Scientist: The target is a TNase-like domain-containing protein from Snodgrassella, possibly just one domain of it, and the design is an 82-residue minibinder.

Target sequence: MMLRKFGLLWLVLACTTPVFASTLNCKVIKISDGDTIRCLDNHNTPHRIRFAGINAPESKQAFGQKSKQALAGMIFQQQVQIDIKGTDRYGREIGIVYFNGQDINRRMVEIGYAWSYQRYPQKGYAKVEMAARKQKLGLWKDPHPIYPENYRHLFKGNH

Starting binder: NKMVSKMIKESLGMIGDLDRKKARLDEFDWNVIKETPKAGGSEEELMKKLKAIDKVANFIFSELMKLQKLVFALRKLKKALQ

Backbone model:
């Protein structure tokens, strides 16, 4: 009976042990577009951050400058907390950006300046996109906004 | 019309060249962000450098937008001539 209680305690310990809690405190020094920033951490180490679960219009695309400006208005030169989810092969850290307890990735979708990105879904983002579409916010003032992936093909010199 | 098709091709080439220059400027921007703190530069010095880079980036962006508009207009013209 004592060995079984040790096994249960072992299981509880494994369940309560954080495996990879990765939180970055960072000051935003550049907004690259509506889903990409550069920031400095508390040791002045630079980070390139890609917003998890969203896709913003490209800067040359319709609403691209407005998306960038909306993000800048919220977090440029602000201290943010980033929940790091991974790193891409280009050295960008993929994360959820928080400012004053607010999920800024979600906020960009809520105000209609980003799509929810279905390949790497975040809980509830698709629902806030549907609400933004219904309210015709930002991007959704255009009934058929061009997805960024499709926009890139318009100027690639295709036949 | 052969002339319009040539103008489209040239304009797309110019867009591609400016896109590559923008990418190089982004790499330079990233290098400035990395190197200024290492060299003991202040955040004020860094932000000043980034503002200067942004002026060039905004110029490149403005030229890209003009070329995109030109390509759209030329494609419309080509279609009307067919």
């Amino acid at each position: 009976m004592m060995l079984r209680k040790f096994g249960l305690l072992w299981l509880v310990l494994a369940c309560t042990t954080p495996v990879f809690a990765s939180t970055l405190n960072c000051k935003v020094i550049k907004i690259s577009d509506g889903d990409t920033i550069r920031c400095l951490d508390n040791h002045n180490t630079p980070h390139r951050i890609r917003f998890a679960g969203i896709n913003a219009p490209e800067s040359k695309q319709a609403f691209g400058q407005k998306s960038k400006q909306a993000l800048a208005g919220m977090i440029f030169q602000q201290q943010v907390q980033i929940d790091i989810k991974g790193t891409d092969r280009y050295g960008r850290e993929i994360g959820i950006v928080y400012f004053n307890g607010q999920d800024i990735n979600r906020r960009m979708v809520e105000i209609g300046y980003a799509w929810s990105y279905q390949r790497y879904p975040q809980k509830g983002y698709a629902k806030v996109e549907m609400a933004a579409r219904k309210q015709k916010l930002g991007l959704w003032k255009d009934p058929h906004p061009i997805y960024p992936e499709n926009y890139r093909h318009l100027f690639k010199g295709n036949h | 019309n052969k002339m319009v098709s040539k103008m489209i091709k040239e304009s797309l080439g110019m867009i591609g060249d400016l896109d590559r220059k923008k990418a190089r400027l982004d790499e330079f921007d990233w290098n400035v962000i990395k190197e200024t703190p290492k060299a003991g530069g202040s955040e004020e010095e860094l932000m000043k450098k980034l503002k200067a880079i942004d002026k060039v980036a905004n110029f490149i962006f403005s030229e890209l937008m003009k070329l995109q508009k030109l390509v759209f207009a030329l494609r419309k013209l080509k279609k009307a001539l067919q």

What does the site look like?

Colleague: Two binder helices lie across it. One part is a stretch of target strands and loops carrying K27, I29, K30, R38 and P46. The other includes the target's loop residues S59 and K60 and its helical Y151 and F155. The structures and binding effects here are all computed predictions, and none is a laboratory measurement.

Scientist: With the starting design as the baseline, what happens to binding when the binder carries M47→Q?

Colleague: It is predicted to stay about level, so the baseline stands. M47, in the second helix, rests against the target's I29, F76 and Q77. Glutamine trades that packing for a hydrogen bond to the I29 backbone, which may compensate. Binder D26 also loses its backbone hydrogen bond with target R38.

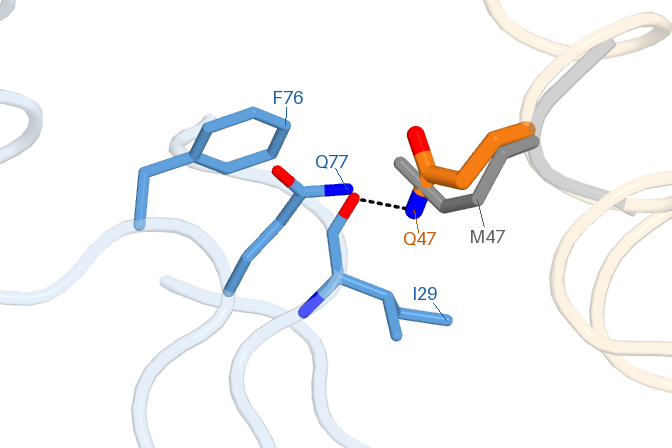
M47→Q beside target I29, F76 and Q77, with the old side chain gray, the new one orange and target residues blue. The close-ups each come from a single predicted structure, whose polar contacts are dashed; the text follows the consensus of the predictions, so the two can differ.

Scientist: How does the M47→H variant rank against the baseline?

Colleague: Far below it in predicted binding. Histidine still touches target I29, but loses F76 and Q77 without making glutamine's hydrogen bond. Perhaps a rigid ring adapts less well here than a flexible chain. The D26 bond disappears in both variants, so it cannot explain the difference.

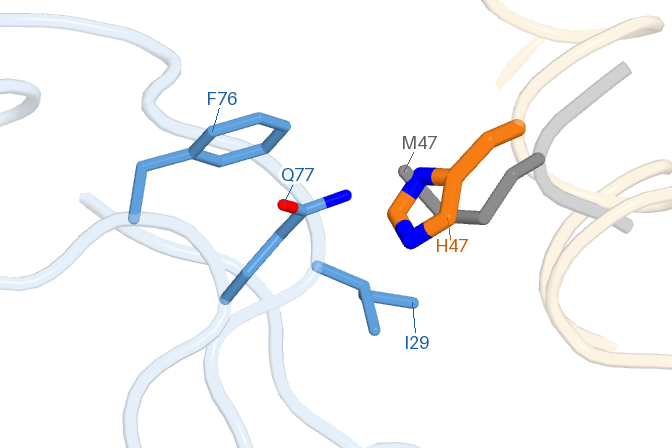
M47→H with target I29, F76 and Q77.

Scientist: Would you call I33→V with E43→D beneficial, detrimental or neutral?

Colleague: Strongly detrimental in the prediction, with no reliable placement of the binder. In the baseline, I33 in the first helix sits against target I29, R38 and P46, while E43 in the second forms a salt bridge with target K27. Both swaps shorten a side chain by one carbon, so lost reach is plausible, but either could be responsible.

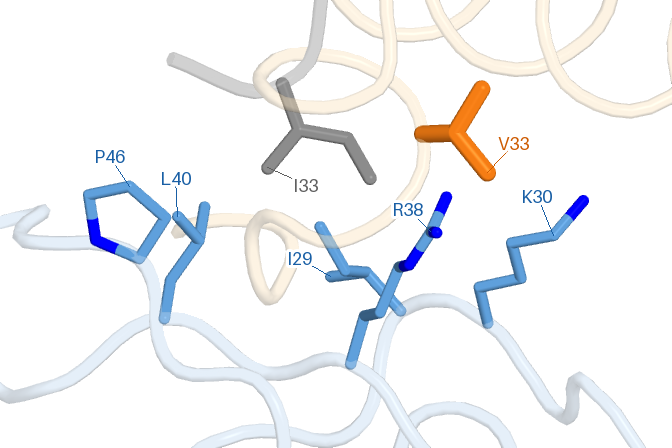
I33→V, laid onto the earlier design's pose, with target I29, K30, R38, L40 and P46.

Scientist: What do D26→N and F61→W together do to binding?

Colleague: It probably deteriorates sharply, and the modelled arrangement is uncertain. Binder D26 has that backbone bond with R38, and F61, in the second helix, lies against target S59, K60 and Q65. Removing a negative charge near arginine could hurt, as could crowding the loop with a larger ring. The pair cannot separate these effects.

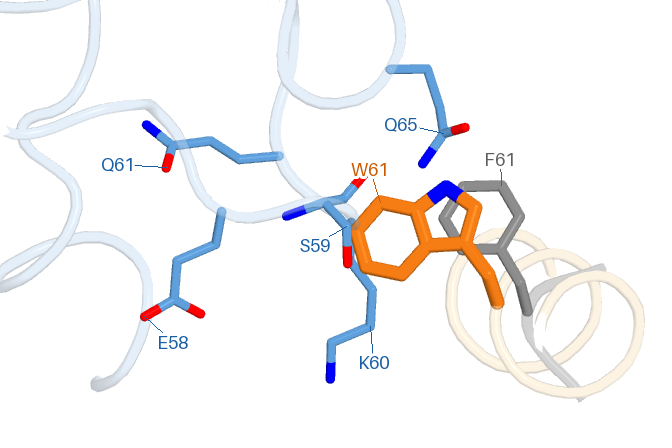
F61→W, laid onto the earlier design's pose, with target E58, S59, K60, Q61 and Q65.

Scientist: Where does E43→W with F72→T rank?

Colleague: Far below the baseline, as computed. Tryptophan contacts target K27, I29 and Q77, but cannot keep glutamate's salt bridge. In the second helix, threonine only grazes target F155, where F72 offered an aromatic partner. Binder I33, M47 and F61 also lose some packing. The new tryptophan contacts seem unable to offset these losses, though neither swap is isolated.

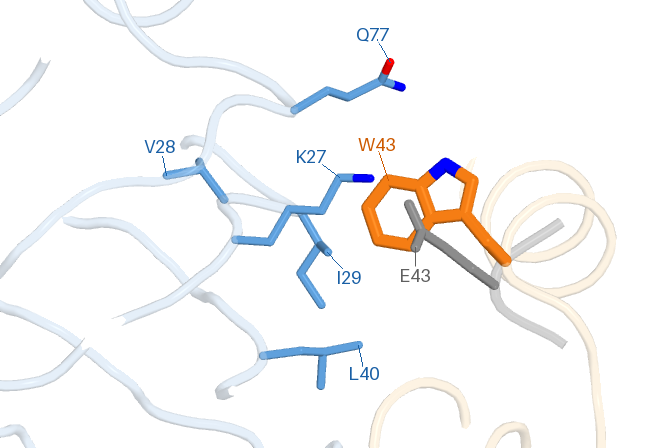
E43→W with target K27, V28, I29, L40 and Q77.

Scientist: Which label fits L64→M?

Colleague: Detrimental, by a large predicted margin. L64, in the second helix, leans on target K60, whose long carbon chain offers a greasy surface. Leucine's branched shape may suit it better than methionine, but the variant has no dependable docking, and the contacts don't explain so large a drop.

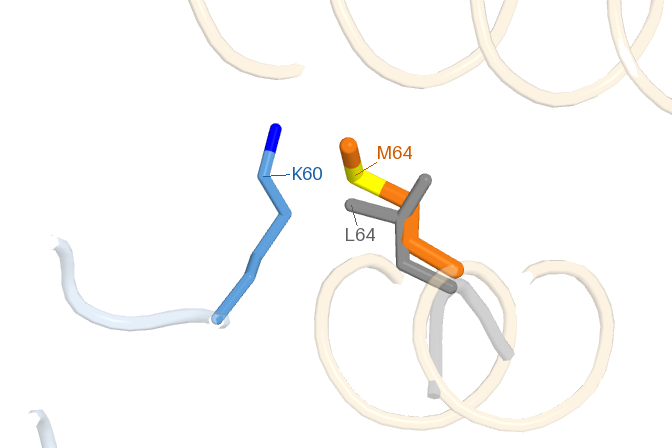
L64→M with target K60.

Scientist: What happens with K34→M and F61→Q?

Colleague: Binding is expected to fall steeply, and again the binder's position is unclear. K34, in the first helix, touches target P46, and methionine removes its charge. Glutamine replaces the ring lying against target S59, K60 and Q65 with a flexible polar chain. Which change matters is unresolved.

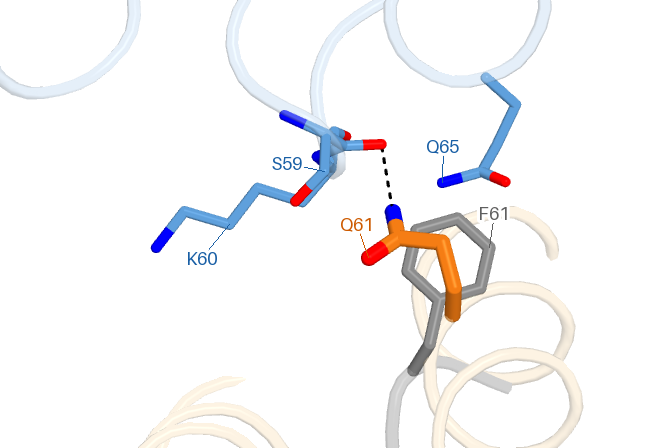
F61→Q with target S59, K60 and Q65.

Scientist: How does D19→Q with Q68→M compare with the baseline?

Colleague: It is predicted to rank far lower, without a trustworthy bound structure. D19, in the first helix, forms a salt bridge with target K60. Q68, in the second, contacts target K60 and F155 and hydrogen-bonds to Y151. The swaps remove both the charge and the amide behind those polar links, and either loss might be costly.

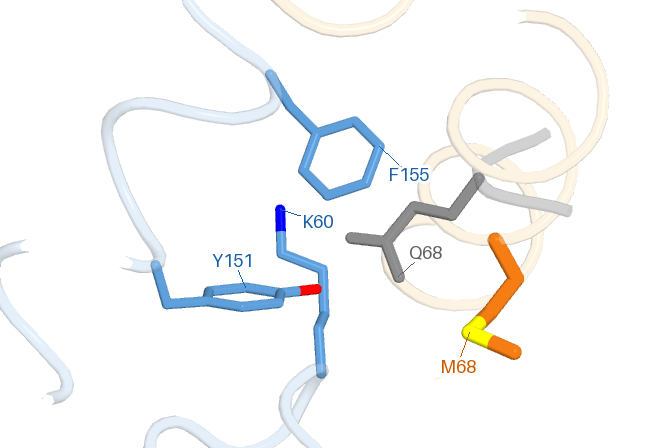
Q68→M, laid onto the earlier design's pose, with target K60, Y151 and F155.

Scientist: And your label for Q68→E alone?

Colleague: Predicted to be severely detrimental, with the placement again in doubt. An acid might seem attractive near target K60. However, glutamate keeps glutamine's length while losing its hydrogen-bond donor, and it puts a charge beside the rings of target Y151 and F155. I infer that a neutral amide suits this spot better.

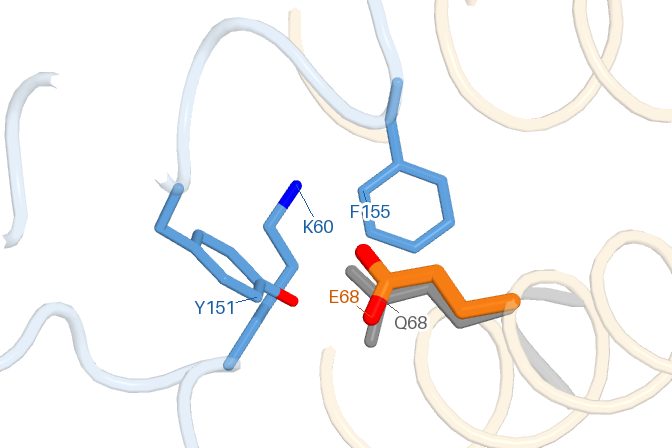
Q68→E, laid onto the earlier design's pose, with target K60, Y151 and F155.

Scientist: What do D29→E and D54→E do to binding?

Colleague: It probably improves, and this variant becomes the baseline. E29, in the first helix, keeps aspartate's salt bridges to target K30 and R38. E54, in the second, gives up the bridge to K30 and has no steady partner. Binder L50 now meets target I29, while D26 loses its backbone bond with R38 and I33 its packing there. The longer acids may let the helices settle differently, but neither earns the credit alone.

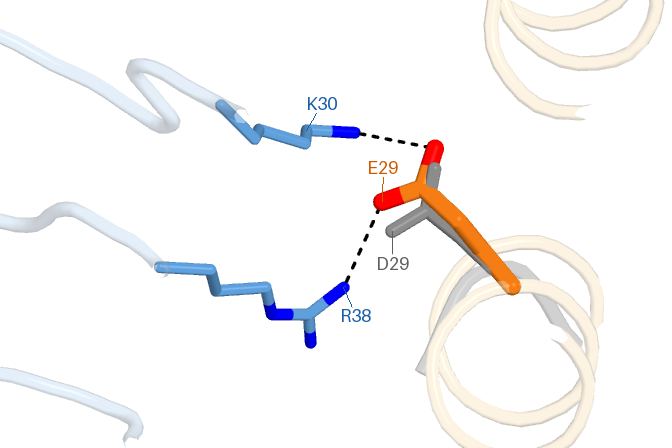
D29→E with target K30 and R38.

Scientist: Where does Q68→N rank against that baseline?

Colleague: Below it in predicted binding. Here binder Q68 hydrogen-bonds to the target's K60 backbone and Y151, and nestles against Y151 and F155. Asparagine keeps the amide but is shorter, and only brushes K60. Binder L12, I15 and V71 also lose touch with F155. That suggests glutamine's reach helps hold this whole patch together.

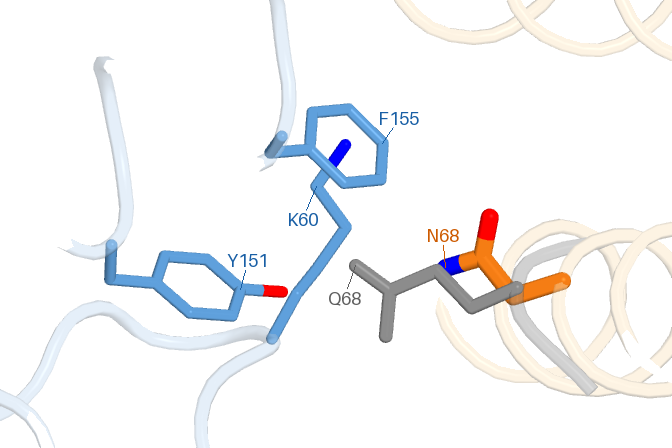
Q68→N with target K60, Y151 and F155.

Scientist: Is F61→D beneficial, detrimental or neutral?

Colleague: Beneficial in the prediction, so it is carried forward. Aspartate replaces the ring's broad contact with a hydrogen bond to target S59, while still touching K60. Binder K22 also bonds to S59, E54 finds a salt bridge with target K68, and I33 regains R38, although Q68 loses its bond to the K60 backbone. A small polar residue seems to suit this polar loop.

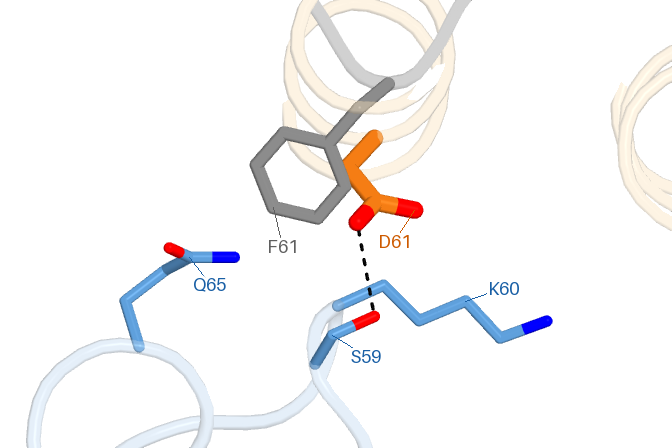
F61→D with target S59, K60 and Q65.

Scientist: What happens to binding with F72→L?

Colleague: It probably stays level, and the baseline keeps phenylalanine. Binder F72 now touches target L154 and F155, whereas leucine holds only F155. A sizeable hydrophobic side chain appears sufficient. That fits the weak contact made by threonine earlier, though that variant carried another swap.

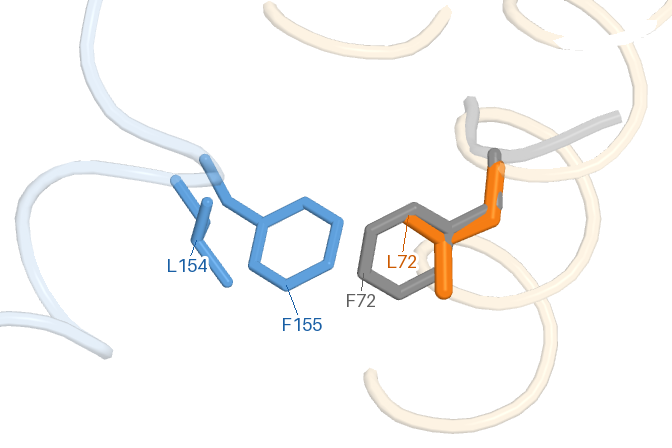
F72→L with target L154 and F155.

Scientist: How does P37→V rank?

Colleague: Above the baseline in predicted binding, and it takes over. Proline, in the first helix, hardly reaches target N44, while valine sits against it. Valine also supplies the backbone NH that proline lacks, which may steady the helix. Elsewhere, binder D26 recovers its backbone bond with target R38, and I33 loses contact with that arginine.

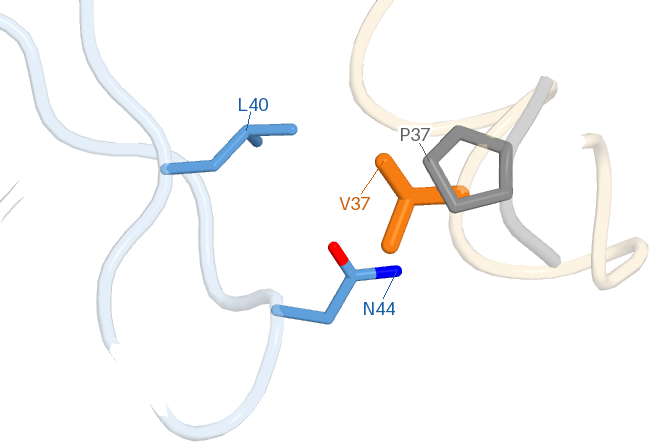
P37→V with target L40 and N44.

Scientist: What label does E29→M get?

Colleague: Detrimental, with a large computed drop. Methionine still lies along target K30 but cannot form glutamate's salt bridges to K30 and R38. Binder D26 loses its backbone bond again, and R75 its contact with target H159. Both aspartate and glutamate make those bridges, so negative charge looks like the key property here.

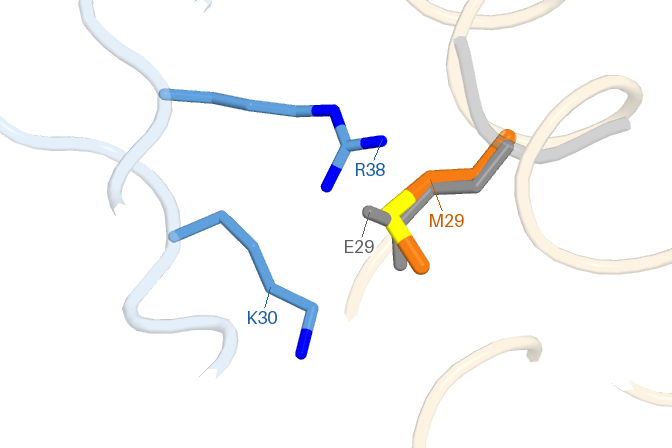
E29→M with target K30 and R38.

Scientist: What happens with W30→M and E54→P?

Colleague: Predicted binding deteriorates greatly. W30, in the first helix, spans target R38, P46, H47 and R48, and methionine keeps only R38 and P46. Proline removes the salt bridge to target K68 and may distort the second helix. Binder D26 switches from its R38 bond to a bridge with target K30, and L46 meets target L40, but I15 and L50 lose their packing. Either swap could drive the decline.

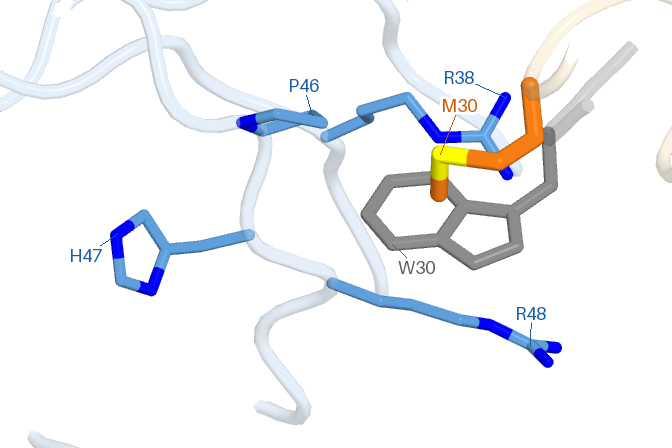
W30→M with target R38, P46, H47 and R48.

Scientist: And how does D61→N rank?

Colleague: About level in the prediction, so aspartate stays. Asparagine keeps the hydrogen bond to target S59, adds bonds to the S59 and K60 backbone, and rests against both residues. Small size and hydrogen bonding therefore seem to matter more than charge. The longer glutamine appeared only alongside another swap on an earlier baseline, so it is no clean test.

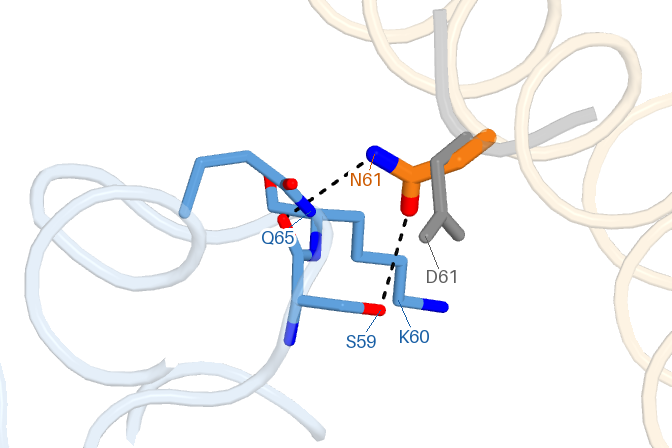
D61→N with target S59, K60 and Q65.

Scientist: Which design comes out best overall?

Colleague: The one carrying D29→E, P37→V, D54→E and F61→D. It is predicted to bind far better than the start, with a confidently modelled interface.

Final binder: NKMVSKMIKESLGMIGDLDRKKARLDEFEWNVIKETVKAGGSEEELMKKLKAIEKVANFIDSELMKLQKLVFALRKLKKALQ

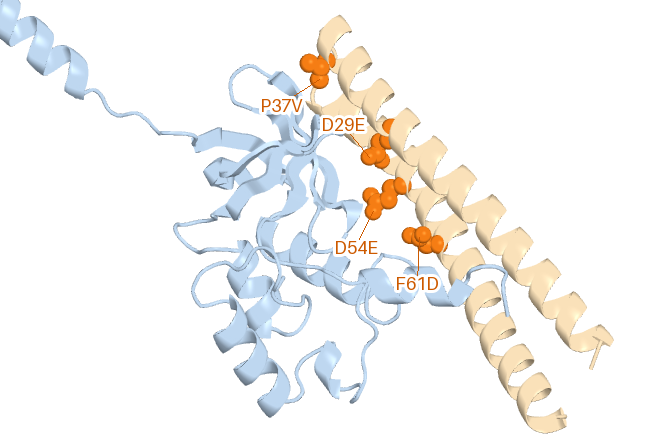
The final complex, with the target pale blue, the binder pale orange and side chains that differ from the start as orange spheres.

Scientist: So what does this target want from a binder?

Colleague: The predictions favor acids facing its positive residues, most clearly at binder position 29, opposite target K30 and R38. Binder D19, D26, E43 and E54 also pair with target K60, R38, K27 and K68 respectively, though they were only swapped in combinations. They favor glutamine at binder 68 for target Y151 and the K60 backbone, and a small hydrogen-bonding residue, aspartate or asparagine, at 61 for target S59.

For packing, the favored binder keeps W30 and I33 around target P46, valine at 37 against N44, and leucine at 64 against K60. Methionine or glutamine serves at 47. Phenylalanine or leucine at 72 joins binder L12, I15 and V71 around target F155.

The predictions argue against methionine at binder 29 or 64, histidine at 47, and shortening or charging Q68. Shrinking W30 or I33 and putting proline at 54 also look risky, although that evidence comes only from paired swaps.